# Editing a nanobody against a ParB/Sulfiredoxin domain-containing protein

Target, from Thermodesulfobacteriota: MLKKKSKLLSVNKNYVPSSDDDGDELYRNGIFVFNITKMIEYVCKHKDEIVLESIEVKAYRKGFSELTESHIDKTDVASPIILAEISPGRYNVINGNHRLEKAYRMEMEYITAYKLKPEQHMPFLTSLKAYHAYIEYWNSKIKDGIL

Starting nanobody: QVQLVESGGGLVQPGGSLRLSCAASGSFFSIADHGWYRQAPGKQRELVAHIDSDGRTNYADSVKGRFTISRDNAKNTVYLQMNSLKPEDTAVYYCNEGFNFGGGPPDYWDEEDVSWGQGTQVTVSS

Structure prediction before any mutation:
């Protein structure tokens, strides 16, 4: 059942990585560094254009634990977290890990999340290398899934 | 699809050392995350060590100071140096490769975005 087709991504020759301005918060995973401050600003301005869904807490709590305990207590689990689509149909948490951990400890089954498509999150990568690598990885997954 | 082949396991006495290797065949090695996991009989698979594409490492508390993960991009190979081995380190050790845009080492990586090796046995016994 092919309900939804994912497209190959093309390199935009005019792509400019997000800047790392003074005071911006970054989310780092290897070479894939996102400007979270600017991403959150985008989400706030474009809520109507972004998929908002309930997601299973246990499915997205991935065992990563660079968390500050006092920050966990202060978070608001009603505030949606942010997921980014890293390959067709697969999303990862890029903002809200403290909220997710708090929700898990409260034994909540679900939490609300914004789900960003590639065109919505790629503008917030901070390096050209990461942009190209992401496109190559995404396209390789589409080619693997075409049968 | 990436193929991963572990080697270097074996039988060793307590206090001994082993070096595990994981050779990868894919084109995304230098931008991927890599990890070593272990599974003892009757137990769940657990993270041992993780290294991201920028070289940052993370270790299980039980192995900190004794184990070191490293990688060589020129050889597409990930290593686990295991020192001061204990009987509780006895397990099958698996390497993996994948992408993790949402944080550190995942316990629940999607199989489509993670490749696993077949494992190598490490036995620590007198």

The target site combines nonpolar and aromatic residues (F32, I86, Y134, Y137), a loop spanning R61 to E66, and the basic R90 and K141. All structures and binding changes here are computational predictions, not measurements. Numbering runs sequentially along each chain, without an antibody scheme.

Edits are always to the binder. Each mutant is compared with the reference, the best design so far.

## 1. R56->H and F101->D

R56 lies against the like-charged target R28, and F101 against target F32, I86 and Y134. What does replacing both do?

Result: The mutant is a poorer predicted binder, with no reliable pose. Putting a charge on a nonpolar patch may outweigh any relief of repulsion, though the edits are not separated.

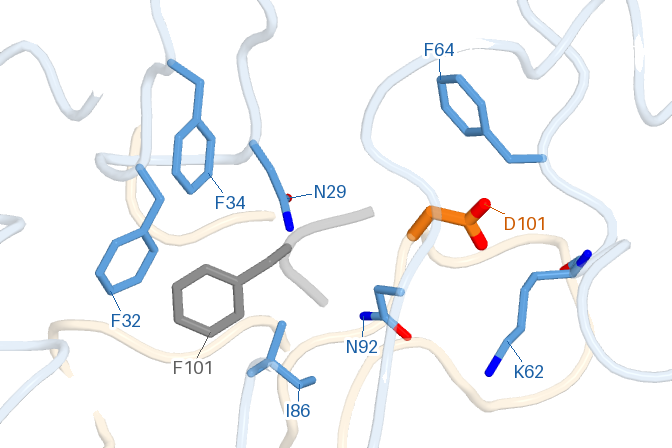
F101->D overlaid on the reference pose, with the old side chain gray, the new orange, and target residues including F32 and I86 blue. Throughout, dashed lines are the polar contacts of just the one model drawn; the discussion ignores those that don't recur across predictions.

## 2. F101->T and Y108->N

What if small, neutral polar residues replace that same F101 ring and Y108, which grazes target K62?

Result: This is expected to be a weaker binder, and its placement is uncertain. Lost aromatic packing at 101 is a plausible cause, but Y108->N may contribute.

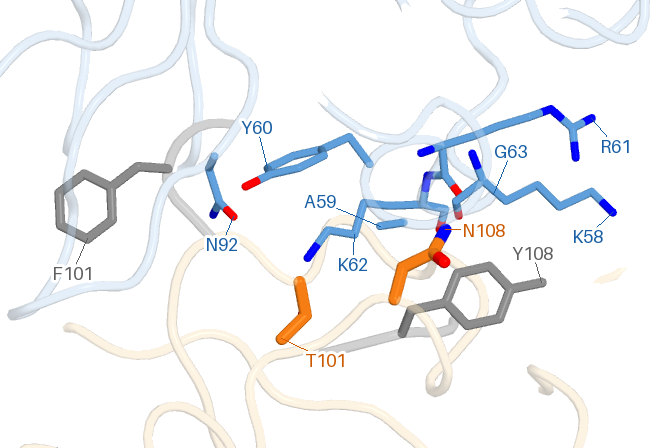
F101->T and Y108->N overlaid on the reference pose, near target K62, G63 and N92.

## 3. E112->D

E112, in CDR3, has no lasting contact with the target. Does a shorter acid matter?

Result: Predicted binding is about the same, so the reference stays. D112 hydrogen-bonds to target K141 through its backbone, apparently adding little.

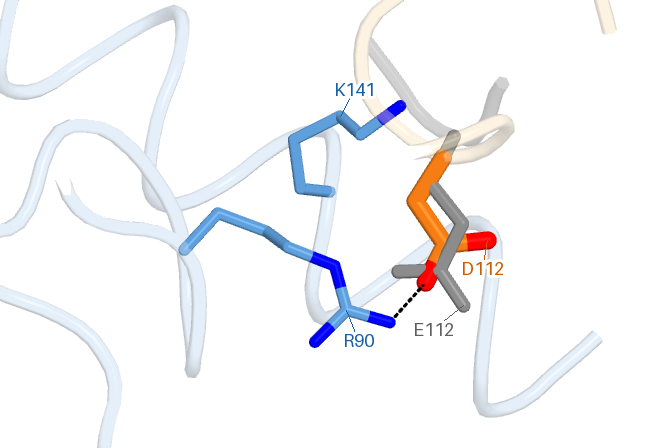
E112->D beside target R90 and K141.

## 4. P105->E

P105, in CDR3, only brushes target F64. How does glutamate compare?

Result: The mutant is an equivalent predicted binder and is not kept. E105 forms a backbone hydrogen bond with target K62 and touches G63, while binder D110 gains a salt bridge to target R90. These additions leave the flat outcome unexplained.

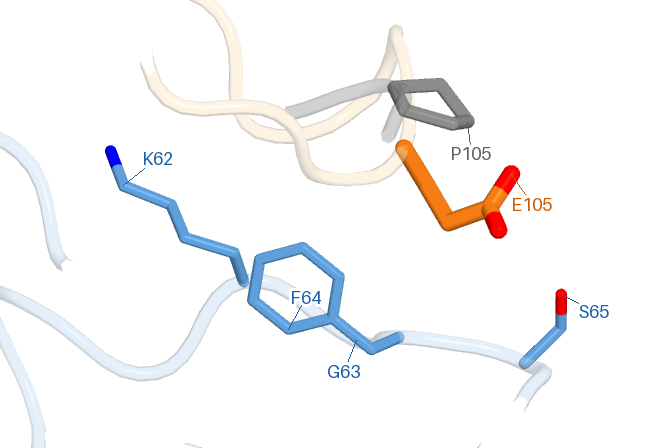
P105->E along target K62, G63 and F64.

## 5. N100->S

N100, in CDR3, hydrogen-bonds to target N92 and, through its backbone, to target N29. What does serine change?

Result: Expected binding hardly moves, and N100 stays. Serine makes both bonds, which suggests either small polar residue serves. The binder's D110 again pairs with target R90.

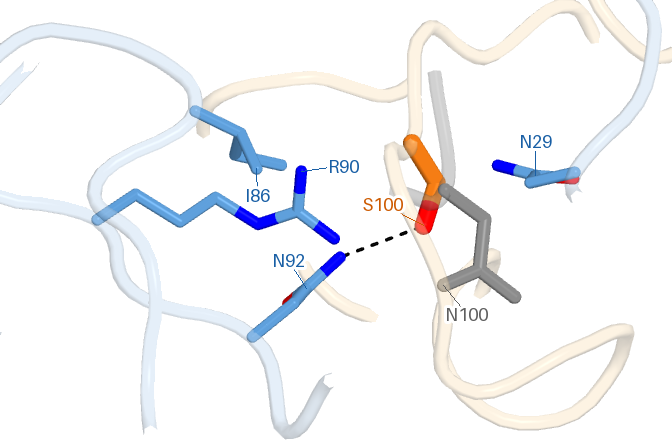
N100->S with target N29 and N92.

## 6. P105->I and E112->G

P105 skims target F64, and E112 lacks a steady partner. What follows from editing them together?

Result: The mutant is expected to be a stronger binder and becomes the reference. I105 rests on target F64 and forms backbone hydrogen bonds with G63 and F64, while G112 just reaches target R90. Binder L47 also meets F64, and binder R56 pairs with target E66. Isoleucine's nonpolar bulk and backbone NH may suit this loop, although neither edit is tested alone.

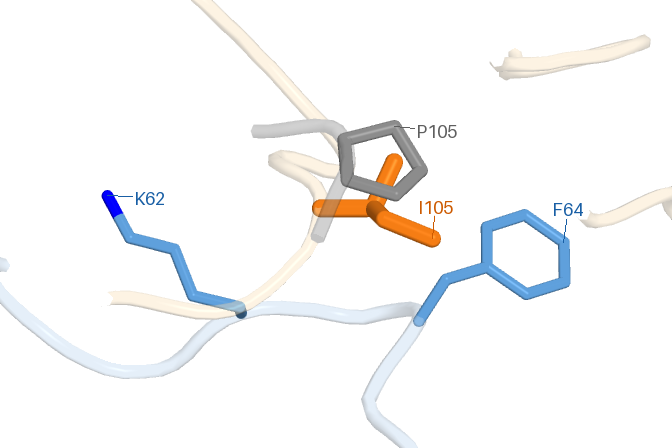
P105->I near target K62 and F64.

## 7. I31->P

The binder's I31, in CDR1, sits against target F32 and A133. How does proline fare there?

Result: It gives a poorer predicted binder with no dependable pose. Proline probably sacrifices packing or restricts the loop's shape.

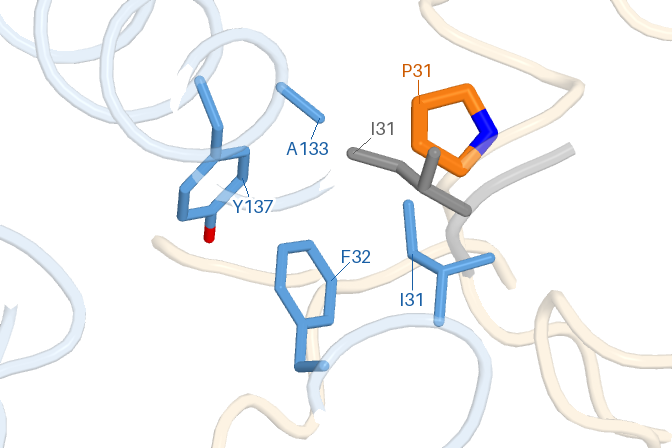
Binder I31->P facing target I31, F32 and A133.

## 8. D113->S

D113, in CDR3, hydrogen-bonds to target Y137 and forms a salt bridge with K141. What happens with serine?

Result: A weaker binder is expected, and no clear pose emerges. A neutral hydroxyl presumably cannot replace the carboxylate beside this basic patch.

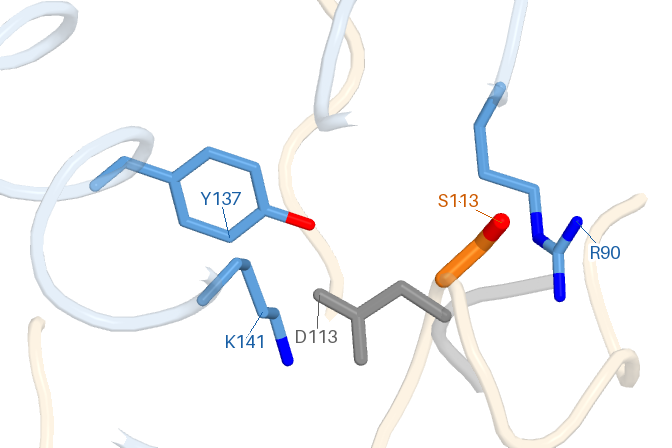
D113->S near target R90, Y137 and K141.

## 9. F101->Y

F101, in CDR3, now contacts target F32, I86, Y134 and Y137. What does adding a hydroxyl do?

Result: This mutant is a better predicted binder and the new reference. Y101 leaves Y137 but also reaches target F34, A84, H121 and L125, hydrogen-bonding to H121 and, by its backbone, to N92. Tyrosine seems to fill a mostly nonpolar pocket while satisfying a polar partner inside, outweighing losses such as binder R56's salt bridge.

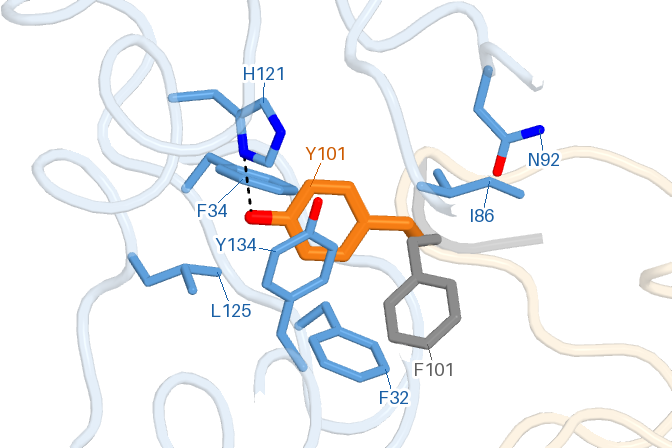
F101->Y among target F32, F34, H121 and Y134.

## 10. F28->N and D113->L

F28, in CDR1, lies on target E136, Y137 and S140. D113 now pairs with target R90 and hydrogen-bonds to S87 and Y137. What if the first turns polar and the second nonpolar?

Result: The pair makes a poorer predicted binder. N28 touches target Y137 and hydrogen-bonds to S140. L113 still lies against target I86 and R90 but loses the polar bonds. Either the missing ring or the missing charge could be responsible.

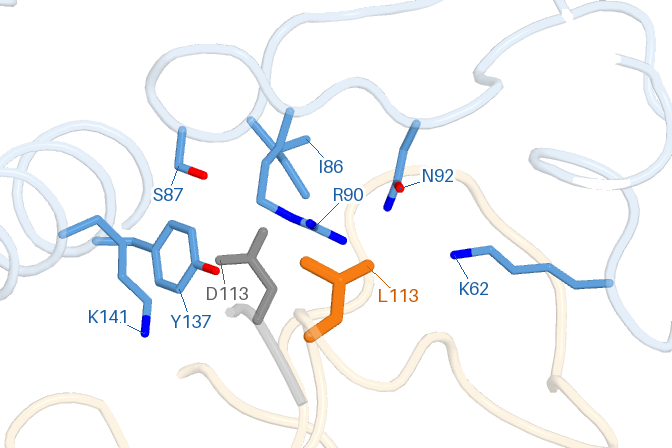
D113->L beside target I86, S87, R90 and Y137.

## 11. D113->F

How does an aromatic ring fare in place of D113, amid target I86, S87, R90 and Y137?

Result: The mutant is expected to be a much weaker binder and cannot be placed reliably. Phenylalanine offers none of the acid's polar bonds, and its bulk may crowd the site.

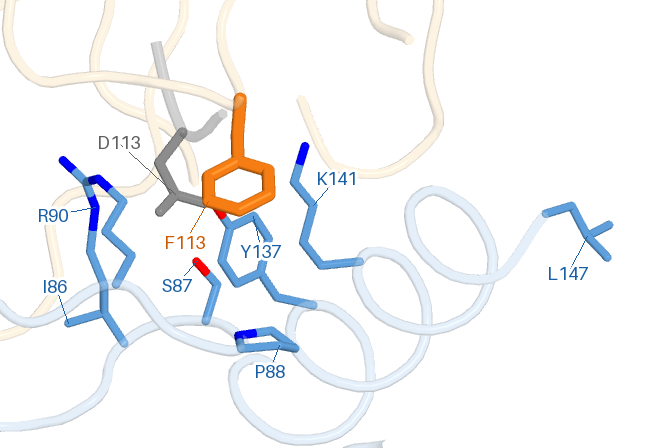
D113->F near target S87, R90 and Y137.

## 12. Y101->E

Y101 occupies the target pocket lined by F32, F34, H121 and Y134. What does glutamate do here?

Result: A far poorer predicted binder emerges, in a shifted pose. E101 lies against target Y27 instead, and binder I31, L47 and D52 lose contacts. The pocket probably disfavors a buried charge.

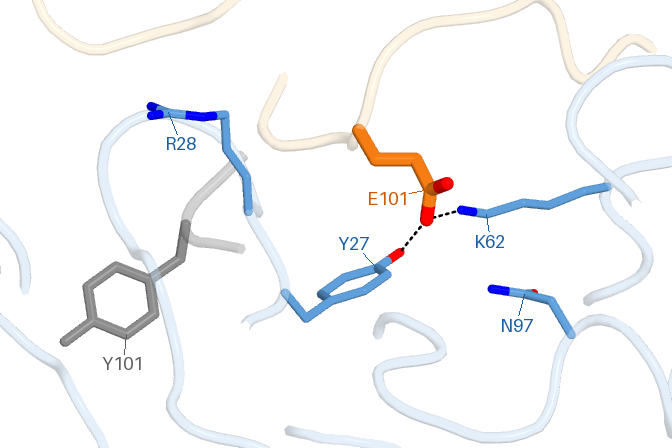
Y101->E near target Y27, R28 and K62, with the reference overlaid on the new pose.

## 13. G103->M

G103, in CDR3, makes only a backbone hydrogen bond to target K62. What comes of giving it a side chain?

Result: The mutant is expected to be a stronger binder and takes over as the reference. M103 nestles against target K62, F64 and N92, and its backbone bonds to N29. Binder S53 and D54 gain packing on target I31, while binder L47 and I105 leave F64. Flexible methionine likely fills space that glycine leaves empty.

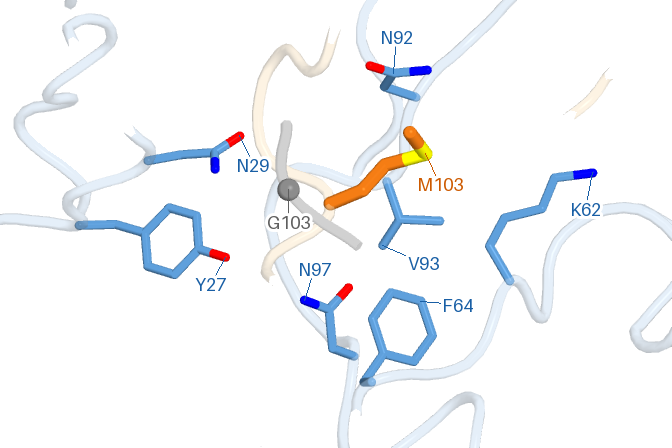
G103->M among target N29, K62, F64 and N92.

## 14. F99->Q

F99, in CDR3, presses against target F32, I86 and Y137. How does glutamine compare?

Result: It yields a much poorer predicted binder, without a settled pose. A polar amide is probably an inadequate cover for this nonpolar surface.

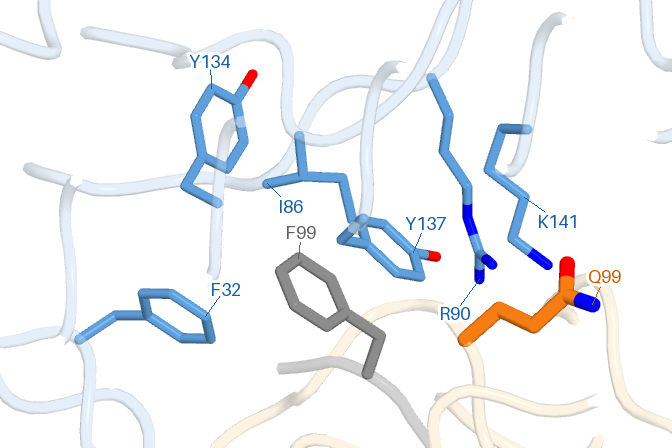
F99->Q facing target F32, I86 and Y137.

## 15. Y108->E and G112->E

Y108 now touches target K62 and bonds to its backbone, while G112's backbone bonds to target K141. What do two acids do in this stretch of CDR3?

Result: The mutant is a better predicted binder, and both edits are kept. Those contacts persist, and binder E112 and D110 each gain a salt bridge to target R90. Charge complementarity is the likely reason, though neither edit can be credited alone.

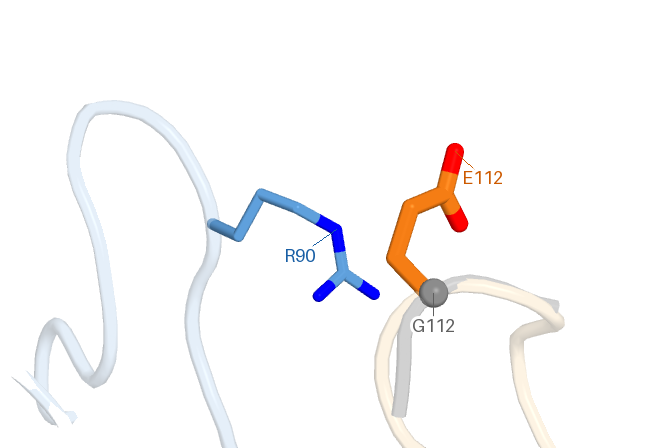
G112->E beside target R90.

## 16. Y101->F

Y101 sits in the target's pocket, hydrogen-bonded to H121 and N92. What does removing its hydroxyl do in this reference?

Result: A much weaker binder is expected. F101 touches only target F32, I86 and Y137, and both hydrogen bonds vanish. As mutant 9 also suggests, the hydroxyl appears to seat the ring in the pocket.

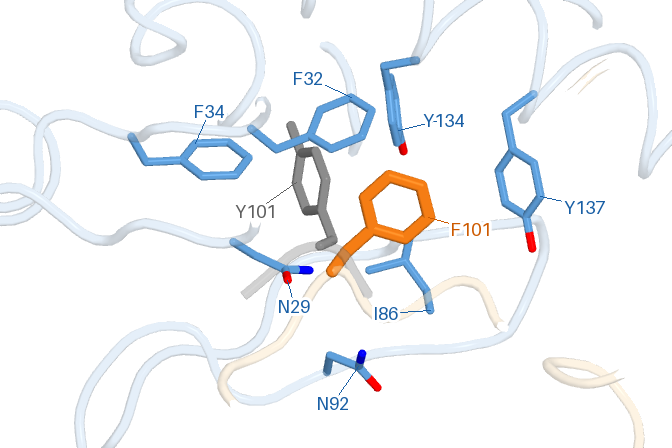
Y101->F among target F32, I86, Y134 and Y137.

## What does this target want from a binder?

Mutant 15 is the best overall and a far better predicted binder than the start. It carries F101->Y, G103->M, P105->I and Y108->E, with position 112 back at glutamate.

Final nanobody: QVQLVESGGGLVQPGGSLRLSCAASGSFFSIADHGWYRQAPGKQRELVAHIDSDGRTNYADSVKGRFTISRDNAKNTVYLQMNSLKPEDTAVYYCNEGFNYGMGIPDEWDEEDVSWGQGTQVTVSS

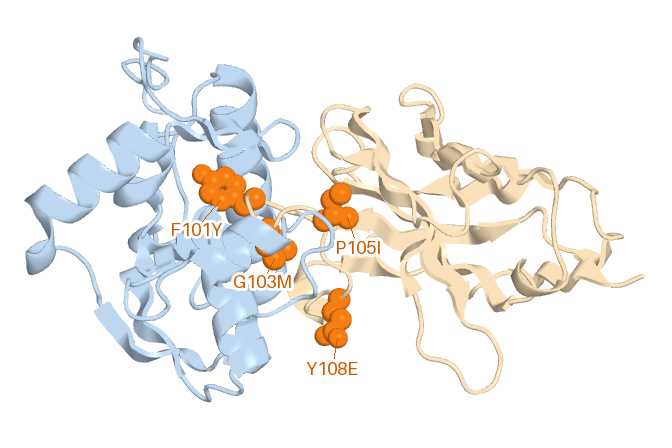
The final complex, with the target pale blue, the binder pale orange, and side chains that differ from the start as orange spheres.

The predictions favor an aromatic core in CDR3: tyrosine at 101 to reach target H121, and phenylalanine at 99 over target F32, I86 and Y137. They prefer methionine to glycine at 103, against target K62 and F64. Isoleucine at 105 and phenylalanine at 28 are supported only by paired edits, while 100 accepts asparagine or serine.

Around that core, they favor acids facing target K62, R90 and K141, most clearly binder D113, with E108 and E112 supported as a pair. They disfavor a charge or a missing hydroxyl at 101, glutamine at 99, proline at binder position 31, and uncharged replacements for D113.